Designing a minibinder against a Roadblock/LAMTOR2 domain-containing protein

Target sequence: MPGIDECLLEAMRLPGARGAALVDWTSGLALGSVGEFPGGDAEAAATEAAELARLAAEQRAFAPEHPNSPESPGSSAADDGHSVEDLIISNRDSYHLLRFVRTDFDSSVFLHVWLGRRDGNLALARIRLEEMAGKLVLG

Starting binder, 93 residues: GDIFVDVIVIGGVVSIFIRKDDIEVYINIFIDEDDDGDFEVEVIVMVDVKDGEDFSVEIYVYTYDFSVNVTVDVYKDGDDYEVVVIVTVKKNN

A model of the two together, with the target as the first chain:
């Protein structure tokens, strides 16, 4: 089963990949990072990406599929995790893909890939990140 | 095996991923409108082939601004594979 480092190195094999990181969005800290990120500061990039990922995961505006019982504090509906699978941010010259990782025990991490717009392929990258997230072993 | 196709359109970029057995084709189509309202189109094709059967696929992408028809033919020619990609782009409005 691939660990963090193996997963990140595989992500960097994507055509056009510039950088990859696995980020815990509740702490804002990267669990691992390879390659480059804008501004050359992988820690700052992880913190900023985590703020966005947390908003997507926790805001009700983005989880309309399964309205939960409003009267179940602390033990919300069985699927009280977020329904967001990924975020794609399209810049003029690049993409950022944030793929949420779902495991039996930990749902607070996402895989971040920075991808060149011309030399990368978004359809390929999305599918490959889904596969990598499904194979990833944490802890 | 089955033919798997994924298509993502963002702005003027159509990204296509095709997989059948050990054959993968990924295509970027960059569509830009010039000052005269004509489309400028660039196509980049990348192929990763180990082994697989011949196949053909046609992909139709319809957006508000443009329609794209993509035909992809993959066939063995001697010891090598040939990949032919034909892209047609039409303005919708």

The site centres on a helical stretch of the target, L122 to E131, and the loop before it, R117 to N121, with P15 and S90 nearby. The binder faces it with a beta sheet. Binding has not been measured, and all structures and effects here are computed predictions. Every change is in the binder, and each step is compared with the working design, the best one up to that point.

The first step combines I10→L, R19→V and E24→Y, and predicted affinity decreases. On strand 1, L10 keeps isoleucine's contacts with target S90 and L122. However, V19 on strand 2 gives up a salt bridge to target E131, and Y24 on strand 3 only grazes target R128, with which glutamate paired. The lost charge pairs are the likely cost, and the changes are dropped.

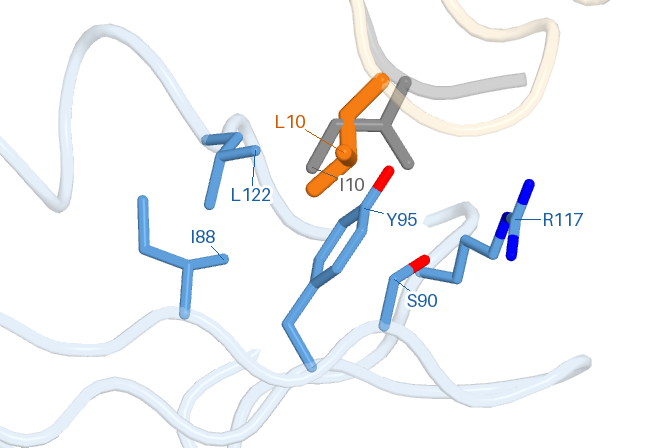
I10→L near target S90, R117 and L122, with the old side chain gray, the new one orange and target residues blue. Only one of the repeated predictions is pictured each time, with dashes for its possible hydrogen bonds; the discussion ignores those that don't recur across predictions.

With N28→S, on strand 3, predicted binding is stronger. Asparagine hydrogen-bonds to target N121 and to the backbone of R118 and G120. Serine keeps only the N121 bond, while binder S15 gains contact with target A123. A smaller side chain may let the sheet settle differently against the loop. This becomes the working design.

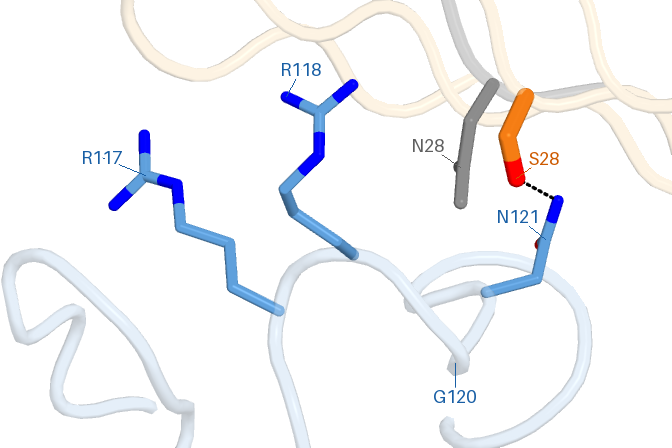
N28→S beside target R118, G120 and N121.

After S28→L, predicted affinity decreases sharply. The model cannot place the binder reliably, so the new contacts are unknown. Leucine cannot make serine's side-chain hydrogen bond to target N121 and may crowd the loop. S28 stays.

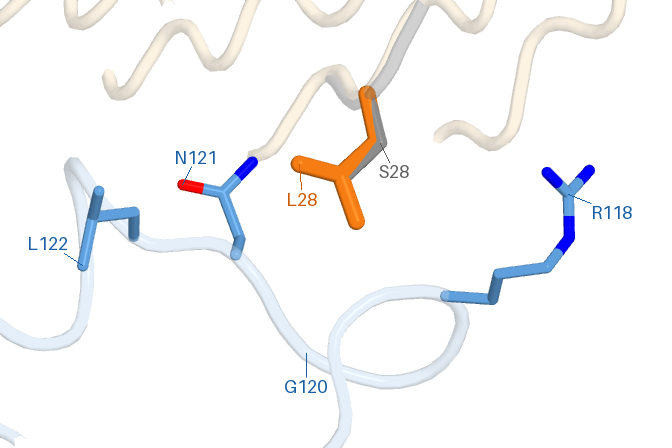
S28→L near target G120 and N121, with the variant laid onto the earlier pose.

A variant with F17→A, F30→W and E42→S scores far below the working design. On strand 2, A17 still meets target A123 and L124 but no longer reaches I127, and binder F4 loses I127 too. W30 on strand 3 adds contact with target R117, while S42 on strand 4 gives up its salt bridge to R118, which binder D32 takes over. Thinner hydrophobic cover on the helix may explain the result, and the set is rejected.

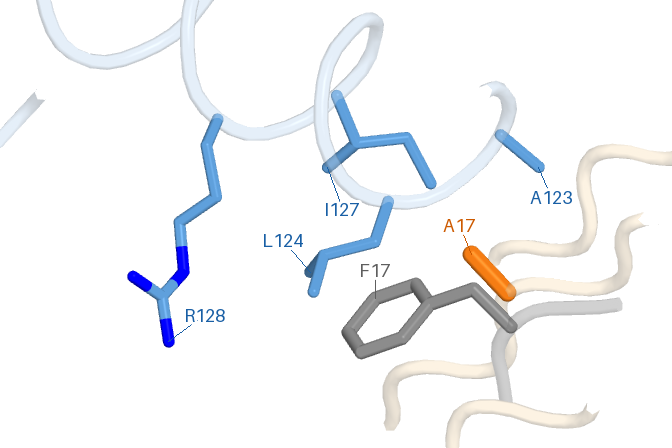
F17→A facing target A123, L124 and I127.

D6→Y, on strand 1, leaves predicted affinity about the same. Both residues lie against target A123 and I127. Tyrosine replaces the salt bridge to target R126 with a hydrogen bond and packing, apparently an even trade. The working design keeps D6.

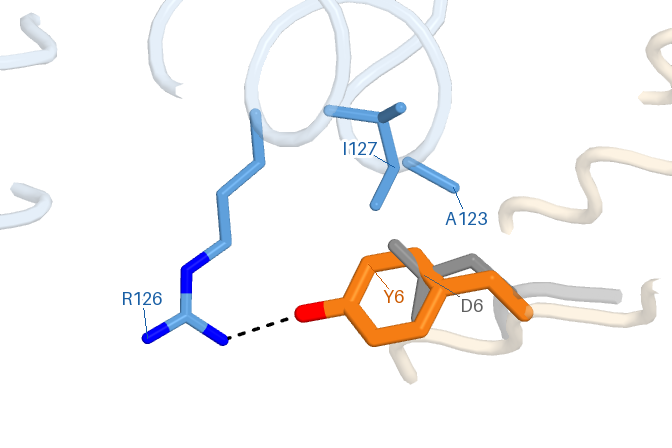
D6→Y beside target A123, R126 and I127.

Predicted binding is much weaker with E24→R. The salt bridge to target R128 disappears, and R24 finds no lasting partner, presumably because the two positive charges repel. Binder D6 also loses its packing on the helix, though M46 picks up target P15. E24 is retained.

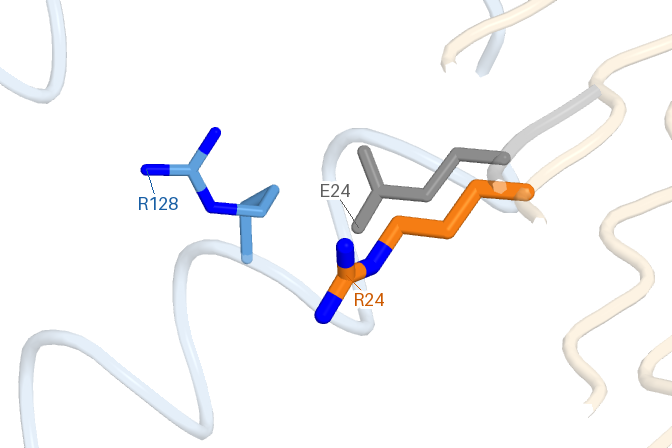
E24→R and target R128.

Together, D6→Y, I10→L and E42→D score above the working design. Y6 again packs along target R126 and hydrogen-bonds to it. L10 keeps target S90 and L122 but loses a backbone bond to R117, and the shorter D42 preserves the salt bridge to R118. On strand 4, binder I44 now meets target R118 and M46 meets P15, suggesting a closer fit along that strand. No single change can be credited, and all three are carried forward.

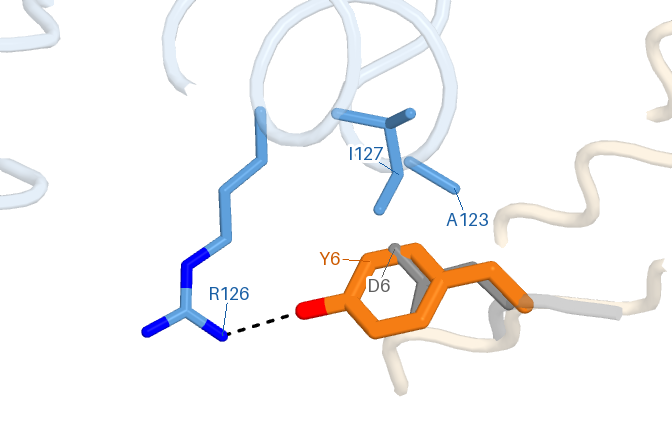
D6→Y against target A123, R126 and I127.

D42→Y decreases predicted affinity. Tyrosine makes only glancing contact with target R118 where aspartate formed a salt bridge, and binder I44 loses R118 as well. A negative charge seems to suit this spot better than a ring, so D42 stays.

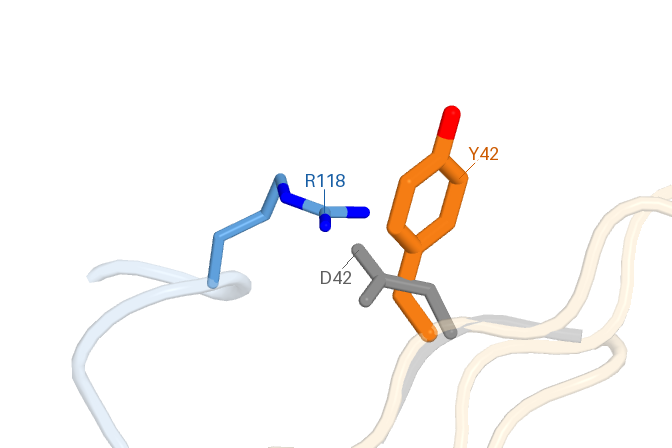
D42→Y next to target R118.

When Y6→W, F17→W and D42→W are made together, the design scores far lower. No dependable pose emerges. Two tryptophans may be too bulky for the target helix around A123 and I127, and the third removes an acid that paired with R118. None is kept.

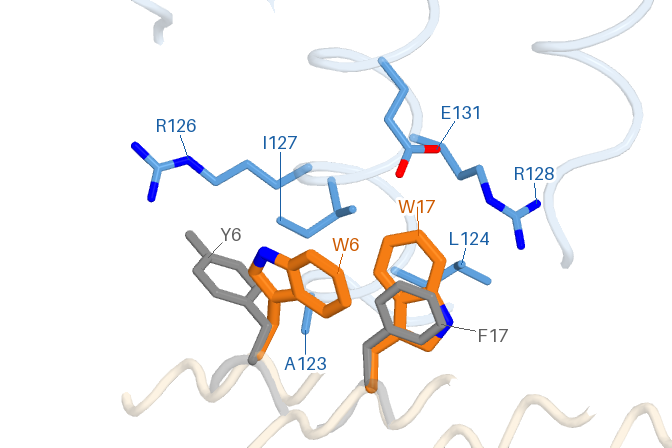
Y6→W and F17→W near target A123, R126 and I127, with the variant laid onto the earlier pose.

The next step makes L10→V, I27→F and M46→I, and predicted binding is weaker. V10 makes a backbone bond to target R117 but no longer packs against S90 and L122. F27 on strand 3 keeps the backbone bond to target N121, and I46 still meets P15, while binder I44 loses R118. Valine may simply be too short, and the working design stands.

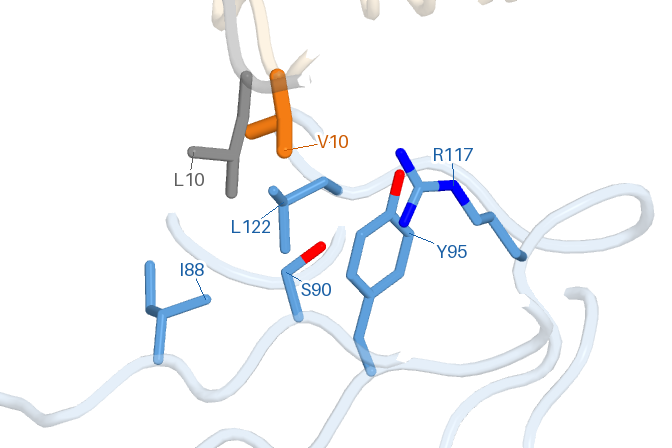
L10→V near target S90, R117 and L122.

Predicted affinity decreases steeply with E24→Y, I27→S and I44→W. Tyrosine again forfeits the salt bridge to target R128, and W44 loses isoleucine's contact with R118. S27 keeps its backbone bond to target N121, but binder I16 loses its own, and M46 leaves P15. With losses so widespread, the cause is hard to assign. The changes are discarded.

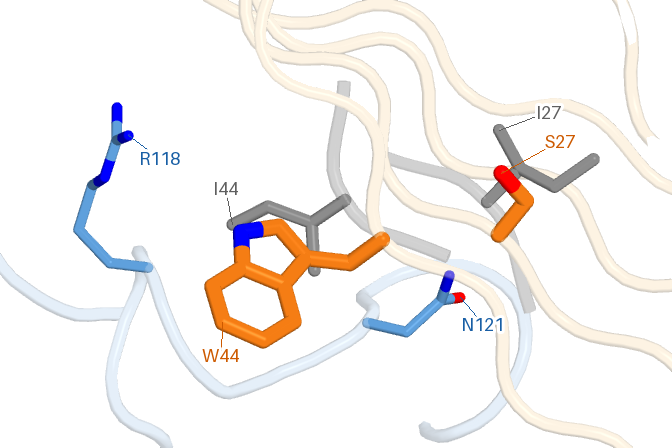
I44→W and I27→S with target R118 and N121.

G1→D, I44→Y and M46→E give a design that scores below the working one. Position 1, at the binder's loose end, has no stable target contact before or after. Y44 only brushes target R118, and E46 loses methionine's contact with P15, plausibly because a charged group suits proline's nonpolar ring poorly. These are also dropped.

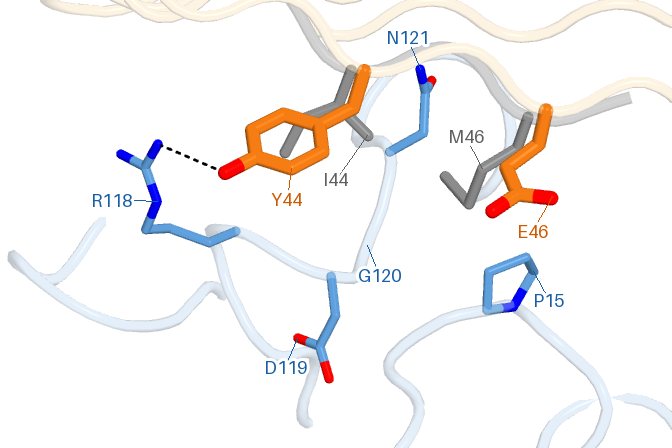
M46→E and I44→Y near target P15 and R118.

With I16→V, R19→E and F30→Y, predicted binding is far weaker. Y30 adds hydrogen bonds to the backbone of target R117 and R118, but V16 on strand 2 loses its backbone bond to N121 and E19 loses the salt bridge to E131. Binder F17 also slips off target I127, and I44 off R118. The new bonds apparently cannot offset these losses, and the working design is unchanged.

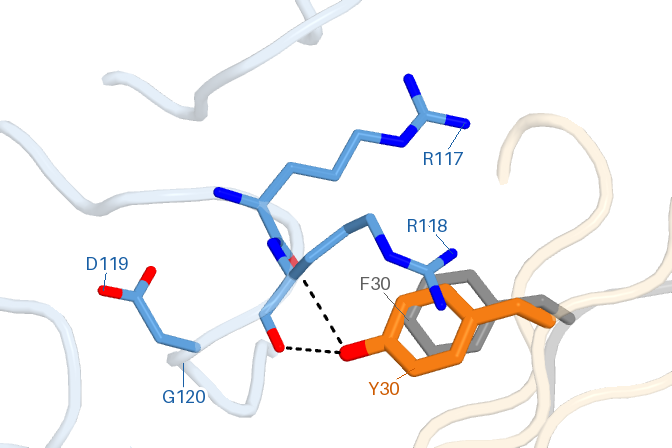
F30→Y beside target R117 and R118.

Combining L10→I, S28→N and Y62→K increases predicted affinity. The first two restore starting residues: I10 packs against target S90 and L122 as leucine did, and N28 regains the bonds to the backbone of R118 and G120, while binder S15 loses A123. Position 62, on strand 5, has no lasting target contact either way. Since serine was favored earlier, the preference at 28 may depend on its surroundings, or K62 may act indirectly; the contacts do not settle it. All three enter the working design.

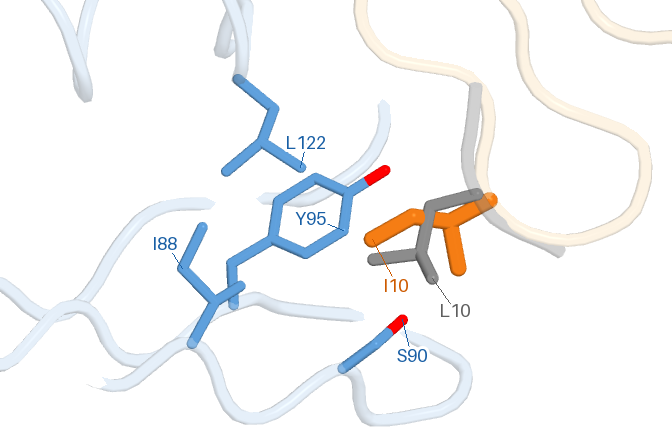
L10→I near target S90 and L122.

A design carrying E24→D, N28→R and M46→W scores far below the working design. Its placement is too uncertain to read contacts from. Arginine may be too large for asparagine's place against the target loop, although a shorter reach toward target R128 or extra bulk near P15 could also matter. The set is rejected.

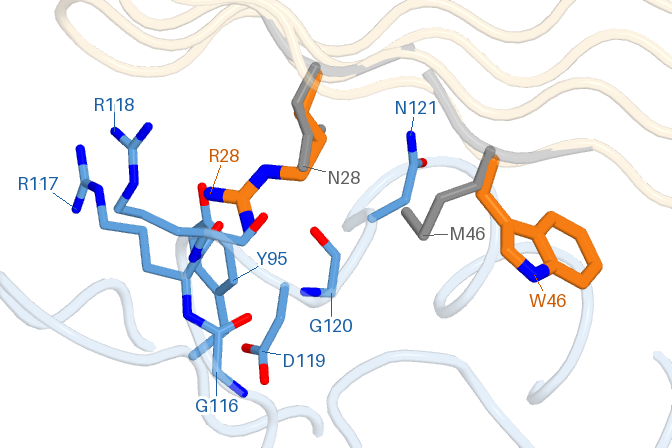
N28→R and M46→W near target R118, G120 and N121, with the variant laid onto the earlier pose.

Y6→W, S15→L and N28→A make predicted binding much weaker. Again the model finds no reliable arrangement. Alanine cannot supply asparagine's side-chain hydrogen bonds, leucine on strand 2 may crowd target L122, and tryptophan lacks tyrosine's hydroxyl beside R126. These changes are not adopted.

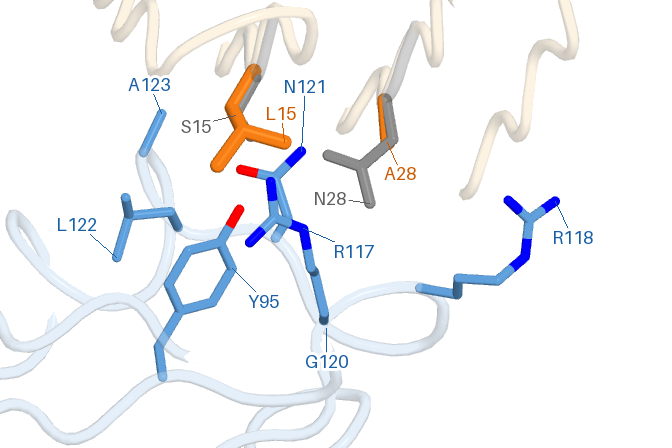
S15→L and N28→A near target N121 and L122, with the variant laid onto the earlier pose.

The best design overall is the one from the L10→I, S28→N and Y62→K step: GDIFVYVIVIGGVVSIFIRKDDIEVYINIFIDEDDDGDFEVDVIVMVDVKDGEDFSVEIYVKTYDFSVNVTVDVYKDGDDYEVVVIVTVKKNN

It differs from the start only by D6→Y, E42→D and Y62→K, yet scores far above it, with a confidently modelled interface.

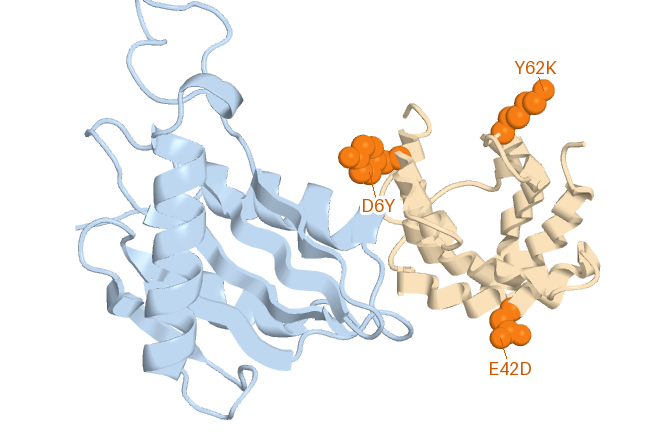
The final complex, with the target pale blue, the binder pale orange and side chains that differ from the start as orange spheres.

The predictions favor a sheet that covers the target's L122, A123, L124 and I127 with hydrophobic side chains, here binder F4, Y6, I8, I10, F17 and Y26. Binder I44 and M46 extend the packing to target R118 and P15. Target N121 is held by backbone bonds from binder 16 and 27 and by a small polar residue, serine or asparagine, at 28. Around this core, the model favors opposite charges: binder E24 for target R128, an acid at 42 for R118 and, on less direct evidence, R19 for E131.

The clearest things to avoid, by these predictions, are a positive charge at binder 24, leucine at 28 and a ring in place of the acid at 42. Shrinking 10 or 17, or adding tryptophan at the interface, also accompanies weaker predicted binding, though these were tried only in combination with other changes.